The target is a protein of the C_GCAxxG_C_C family from Planctomycetota, possibly a single domain of it.

Target sequence: MKSKEAVSYYRGKENFNCAQAILKAYQEDFNITDQQILEYKKFGGGKAEGGVCGALFAAKKLIHNEDISNHVEQHFSKAAGAITCREVLSLKQLSCHKCVENIAESLDEYLKGKK

The binder is a nanobody, numbered sequentially rather than by an antibody scheme.

Starting sequence: QVQLQESGGGLVQAGGSLTLSCAVSGLTFSDYHMGWFRQAPGKEREFVAAISSGLGNTYYTDSVKGRFTISRDNAKNTVFLQMNSLKPEDTAVYYCAAVRNVLRLRYLEEEDADYWGQGTQVTVSS

The two are predicted to dock like this:
């Protein structure tokens, strides 16, 4: 289960943001380079398109199927109450660590799917 | 009227290099994963390489890893295949493919492609 690894990378030794934590935890599963993880520093703190939560933003970039990507977003929104960093923090339904955990669990389910 | 047009094929000596290009029109290029397949004489069309629409992460069949590089330029609606250290077994017709949705690109099969190019011949002489 990589969800606990993803949570551990969030603000860990390398001070990764939510998006970077997701990319790092799933690096081997999606052939992600260290440079790509570094480039995602700029998407922390609600700076992703539309202010979207960094963890959700990263997951949507990794998933190769639009229907599954939308399902992950809807699942996150139900748990957190919203999809933007600002709204999620305001509502306090999920902590930042729990947001990373929620997204990582959805990626674990996606990776278990076989075609 | 989606069109995928491959170019850059030809005859090359073993150890040589070629760059294939695929120009895409009639779709929103940035929404599509892109792939290359190849078909050697008497064989099934097989997966070679893919690049995702999102992160741009890449996948390769084992026989080409370290020799081939897939890339894309969304501003030019073009996907590329840089082929280095070419071997006679790389001889095939190479096809560009556009893929909207799959479970995962690393398990890309012929049936996953929504659109195909016409193919370009690559011949590697010994």

The site combines helices and loops. The binder's CDR2 lies against the target stretch from F30 to Y40, while CDR3 meets target H64 to E66 and the C-terminal end, Y110 to K115. All structures and binding effects here are computed, not measured.

Each design makes substitutions in the reference, the best binder so far, which is initially the starting sequence.

## Design 1

We begin with G54→R + T58→Y + N101→H. Binder G54 grazes target K61, the T58 backbone hydrogen-bonds to N31, and N101 rests against N65 while bonding to the E66 backbone.

The calculation strongly disfavors the combination and finds no reliable pose. Three larger side chains may crowd the interface, though their effects cannot be separated.

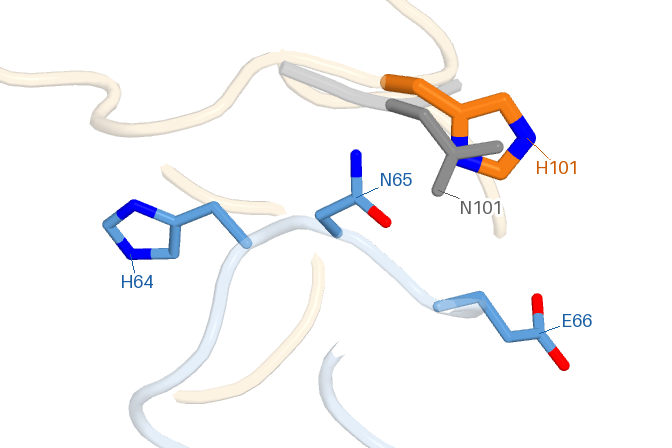
N101→H beside target H64, N65 and E66, with the old side chain gray, the new one orange and target residues blue. The close-ups each come from a single predicted structure, whose polar contacts are dashed; the text counts only contacts that most of the models share.

## Design 2

L55→D + G56→S + N57→S rewrites part of CDR2. L55 nestles against target I32, Q36 and Y40, with backbone hydrogen bonds to Q36 and K61. G56 brushes Q36, and N57 bonds to the F30 backbone.

The predicted effect is strongly negative, and the placement becomes uncertain. One plausible cost is putting a charge where leucine covered a largely nonpolar patch.

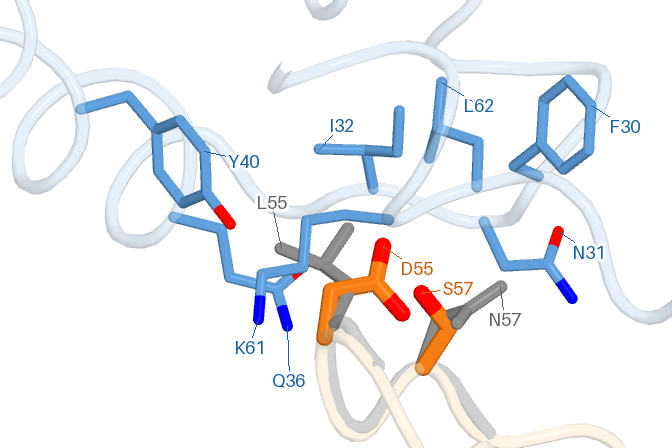
L55→D and N57→S near target F30, I32, Q36 and Y40.

## Design 3

V102→A + R104→F alters CDR3. V102 shares a backbone hydrogen bond with target H64. R104 leans on L111 and bonds to the backbones of L111 and G113.

The modelled interaction gets much weaker, with no dependable pose. Phenylalanine cannot make arginine's side-chain hydrogen bonds, but that may matter only in this version of the loop.

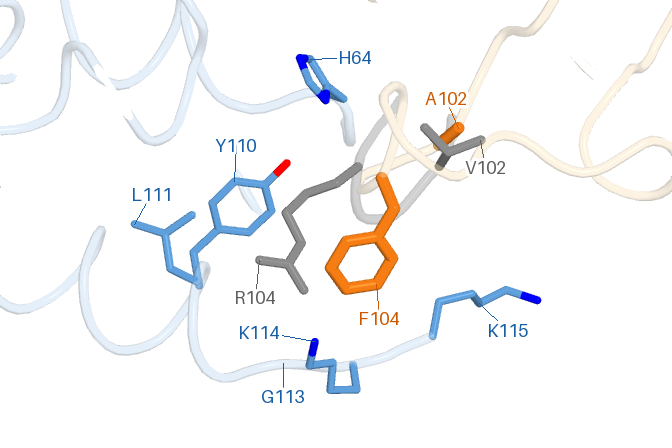
R104→F and V102→A with target H64, L111 and G113.

## Design 4

In H33→Y + R104→Q, the CDR1 histidine lies against target H64 and hydrogen-bonds to its backbone. R104 holds L111 and G113 as before.

This pair is expected to hurt badly, and its binding mode is unresolved. Tyrosine may be too long for histidine's place, or glutamine too short for arginine's partners.

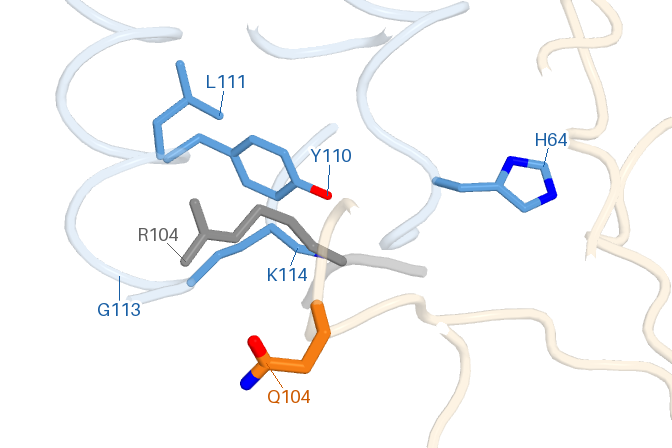
R104→Q near target Y110, L111 and G113.

## Design 5

Next comes Y59→V + D112→V. Binder Y59 touches target N31 and H64 and hydrogen-bonds to the F30 backbone, whereas D112 only skims K115.

The predicted effect is large and negative, leaving no trustworthy pose. Valine lacks tyrosine's reach and hydroxyl, making position 59 the likelier cause.

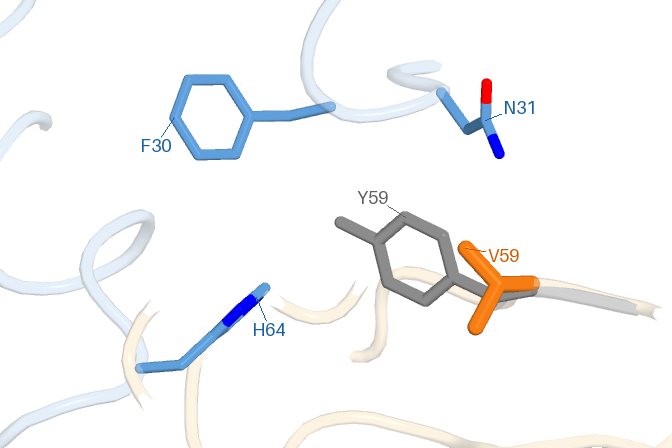
Y59→V beside target F30, N31 and H64.

## Design 6

S52→G + Y107→R changes two peripheral residues. S52 has a glancing contact with target H64, and Y107 has no consistent partner.

The pair is heavily disfavored by the calculation, which cannot settle on a pose. The old contacts do not explain this, although loop shape might.

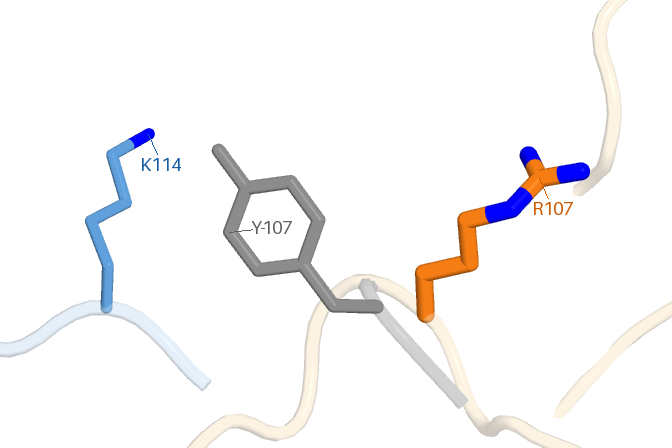
Y107→R near target K114.

## Design 7

L55→E + Y59→R introduces two charges. The leucine covers target I32, Q36 and Y40, and the tyrosine meets F30, N31 and H64.

Again the modelled interaction is far weaker and the pose unreliable. Charged groups are costly to strip of water, which may count against both.

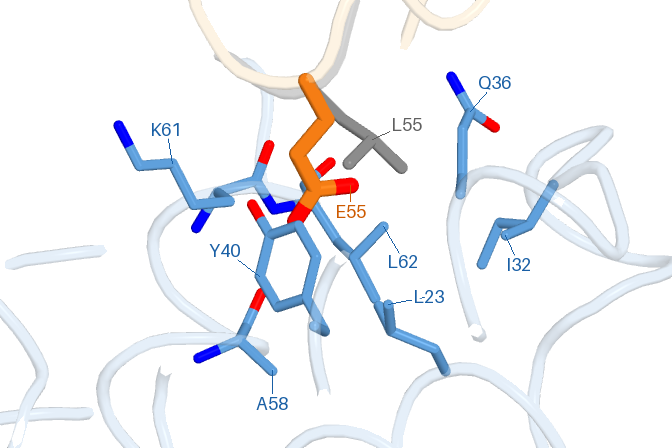
L55→E among target I32, Q36, Y40 and K61.

## Design 8

S52→E + N57→S replaces the serine that brushes target H64 and the asparagine that bonds to the F30 backbone.

These substitutions are expected to hurt considerably, and no clear pose emerges. Glutamate may not fit, or serine may offer F30 too little.

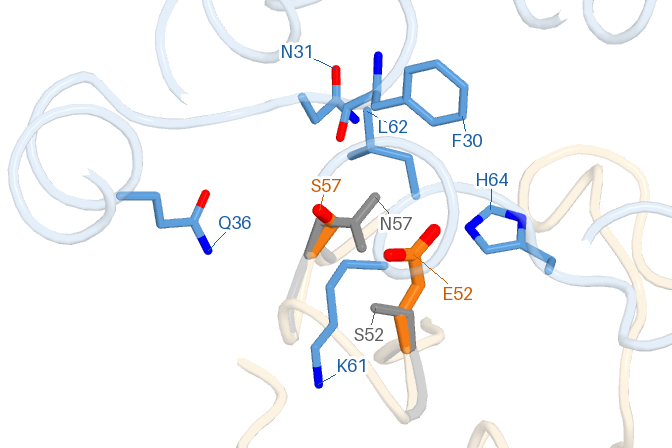
N57→S and S52→E near target F30, N31 and H64.

## Design 9

Consider L103→I + Y107→R. L103 lies across target Y110, G113, K114 and K115, and its backbone bonds to Y110. Y107 has no stable contact.

The calculation disfavors this by a wide margin and leaves the placement in doubt. Y107→R is shared with design 6, so repulsion from the target's terminal lysines is possible but unproven.

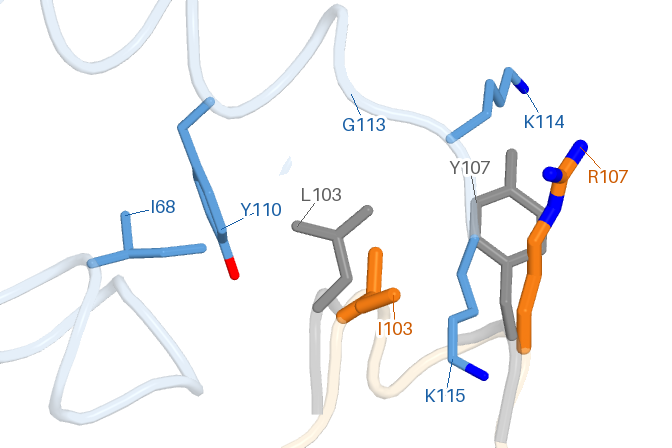
L103→I and Y107→R by target Y110, K114 and K115.

## Design 10

With G56→D + L105→I, the glycine is barely in reach of target Q36, while the leucine contacts H64 through both packing and a backbone hydrogen bond.

The predicted effect is sharply negative, without a credible pose. Losing glycine's flexibility or adding a branch next to the backbone could distort either loop.

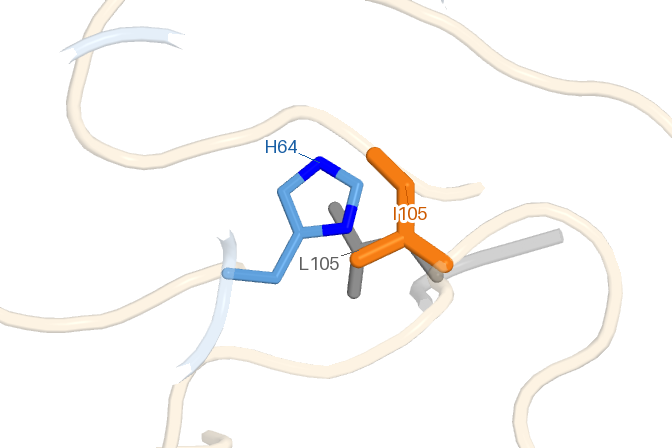
L105→I beside target H64.

## Design 11

L55→F + V102→I enlarges two hydrophobic residues. L55 sits on target I32, Q36 and Y40, and V102 pairs with the H64 backbone.

The modelled interaction weakens greatly, and no pose is convincing. Since both positions stay nonpolar, limited room is a reasonable inference.

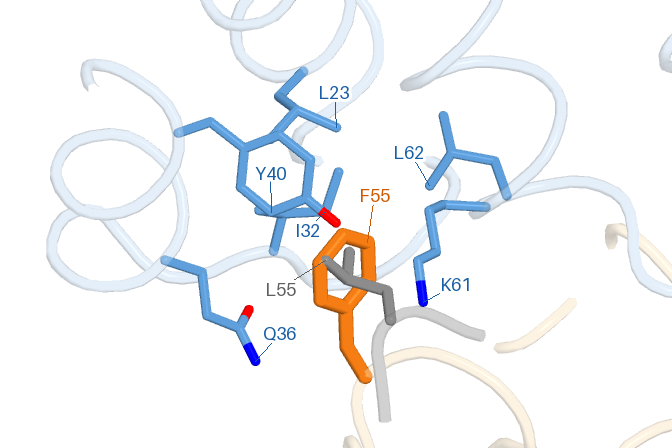
L55→F among target I32, Q36, Y40 and L62.

## Design 12

In Y59→Q + R100→L + Y107→F, the outgoing Y59 contacts target F30, N31 and H64, and R100 forms a salt bridge with E66. Y107 has no regular partner.

A large negative effect is predicted, with the pose undetermined. Leucine cannot form the salt bridge, but losing the ring at 59 could matter as much.

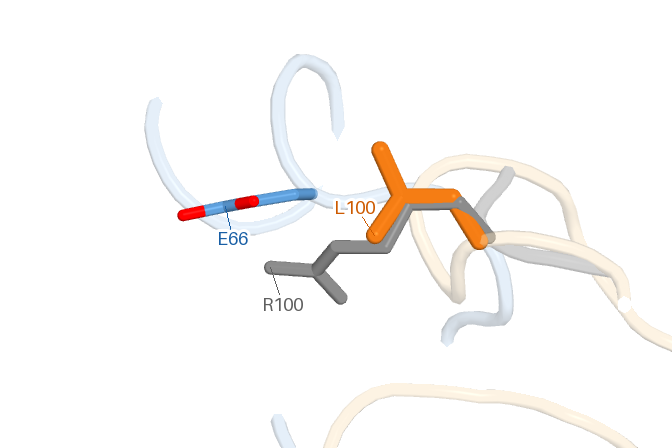
R100→L opposite target E66.

## Design 13

Y59→F + V102→L removes the hydroxyl from the tyrosine that bonds to target F30 and lengthens the residue paired with the H64 backbone.

Conservative as they look, these changes are expected to hurt severely, and the pose is uncertain. Either the missing hydroxyl or the extra bulk could be responsible.

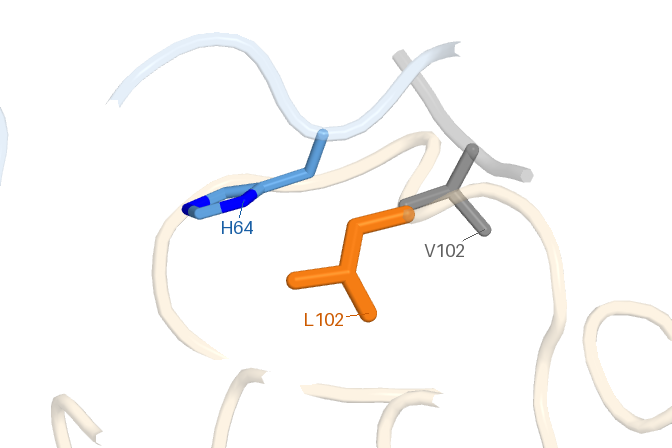
V102→L next to target H64.

## Design 14

V102→L + R104→K changes the backbone partner of target H64 and the arginine that bonds to L111 and G113.

The calculation strongly disfavors it and gives no secure pose. Keeping the positive charge is not enough here. Every design that enlarges residue 102 has fared poorly, hinting at crowding, though none does so alone.

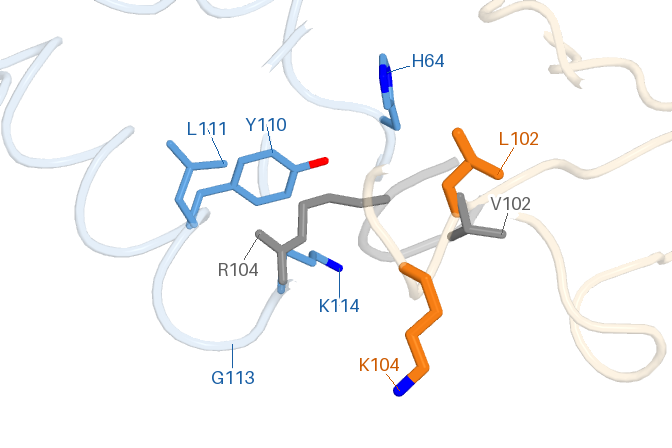
V102→L and R104→K with target H64, L111 and G113.

## Design 15

D31→R + N57→T + V102→A spans all three CDRs. Binder D31 has no lasting contact, N57 bonds to the target F30 backbone, and V102 bonds to that of H64.

The predicted effect is positive, and this becomes the reference. R31 forms a salt bridge with target E66. T57 trades the hydrogen bond for packing on F30, plausibly through the methyl group that serine lacks. A102 keeps the backbone bond, while binder L103 loses touch with target G113. Charge pairing and nonpolar contact may both contribute, but no substitution is isolated.

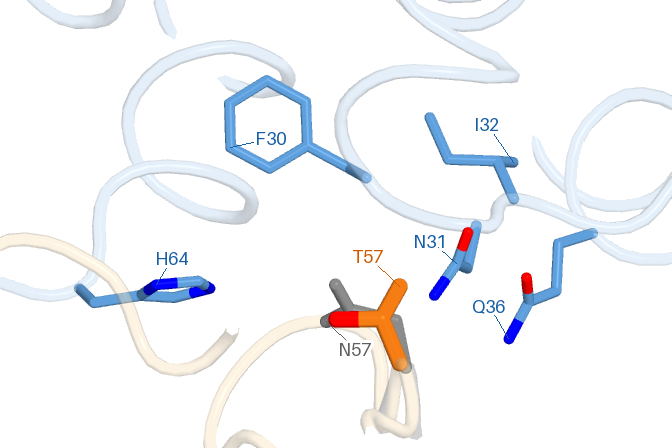
N57→T near target F30, N31 and I32.

## Design 16

L103→A + R104→Y builds on that reference. Here L103 lies on target Y110, K114 and K115, with a backbone bond to Y110. R104 touches Y110 and L111 and bonds to the L111 backbone.

The modelled interaction gets stronger, so both substitutions are carried forward. A103 retains only its backbone bond. Y104 hydrogen-bonds to the target D29 backbone and packs against F30, H64, L111 and K114. The ring's broad contact probably outweighs the lost leucine packing, and the smaller neighbor may help it settle.

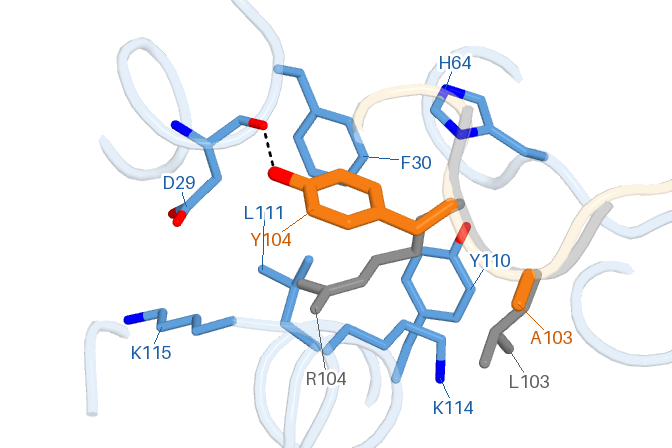
R104→Y and L103→A among target D29, F30, H64 and L111.

## Design 17

A103→Y + Y104→F revisits both positions. A103 offers just a backbone bond to target Y110, while Y104 bonds to D29 and contacts F30, H64, L111 and K114.

The pair is favored by the calculation and becomes the reference. Y103 packs against target I68, Y110, G113 and K114, keeping the backbone bond and adding a hydrogen bond to the Y110 backbone. F104 gives up D29 and L111 and lies against F30, H64, Y110 and K114. Elsewhere, binder L55 regains its backbone bond to target K61, Y59 stops packing on N31, and R106 loses bonds to the E28 and D29 backbones.

The added aromatic surface likely compensates for these losses. A102 and F104 also occur together in design 3, so their value apparently depends on the residues at 31, 57 or 103.

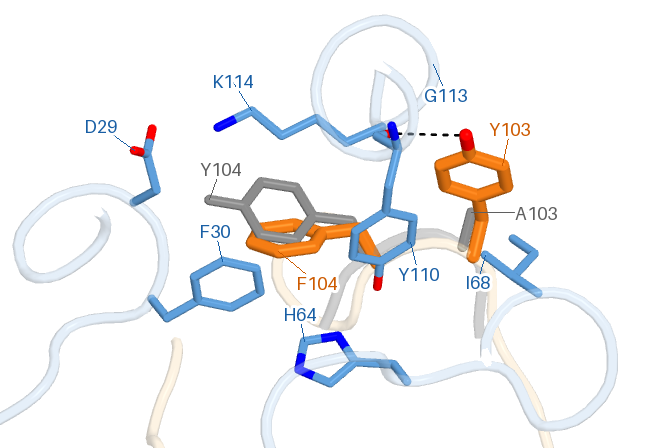
Y104→F and A103→Y among target F30, H64, I68, Y110 and K114.

## What the target asks of a binder

Design 17 is the best overall, with a confidently modelled interface and a predicted interaction far stronger than the starting one. It carries D31→R + N57→T + V102→A + L103→Y + R104→F.

Final sequence: QVQLQESGGGLVQAGGSLTLSCAVSGLTFSRYHMGWFRQAPGKEREFVAAISSGLGTTYYTDSVKGRFTISRDNAKNTVFLQMNSLKPEDTAVYYCAAVRNAYFLRYLEEEDADYWGQGTQVTVSS

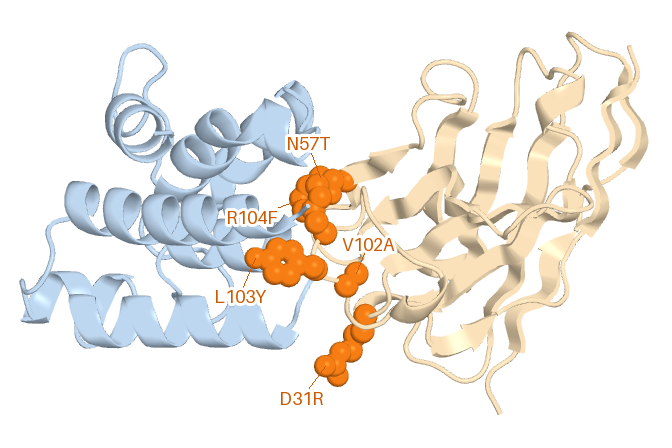
The final complex, with the target pale blue, the binder pale orange and the side chains that differ from the start as orange spheres.

The predictions favor a binder that surrounds target H64, using H33, Y59, F104 and L105 for packing and the backbones of 102 and 105 for hydrogen bonds. A small residue suits 102. In this setting, aromatic rings at 103 and 104 cover the surface around target F30, I68, Y110 and K114, with binder Y107 resting on K114 and K115.

In CDR2, they favor leucine at 55 against target I32, Q36 and Y40, threonine at 57 against F30, and tyrosine at 59 for both packing and hydrogen bonding. Target E66 pairs with the positive charge of R100 and bonds through its backbone to N101. The R31 salt bridge is absent from the final model, so its role is less certain.

The calculation disfavors designs with charge or extra bulk at 55, a residue larger than valine at 102, arginine at 107, or a replacement for Y59. Each was tested alongside other substitutions, so these cautions remain inferences.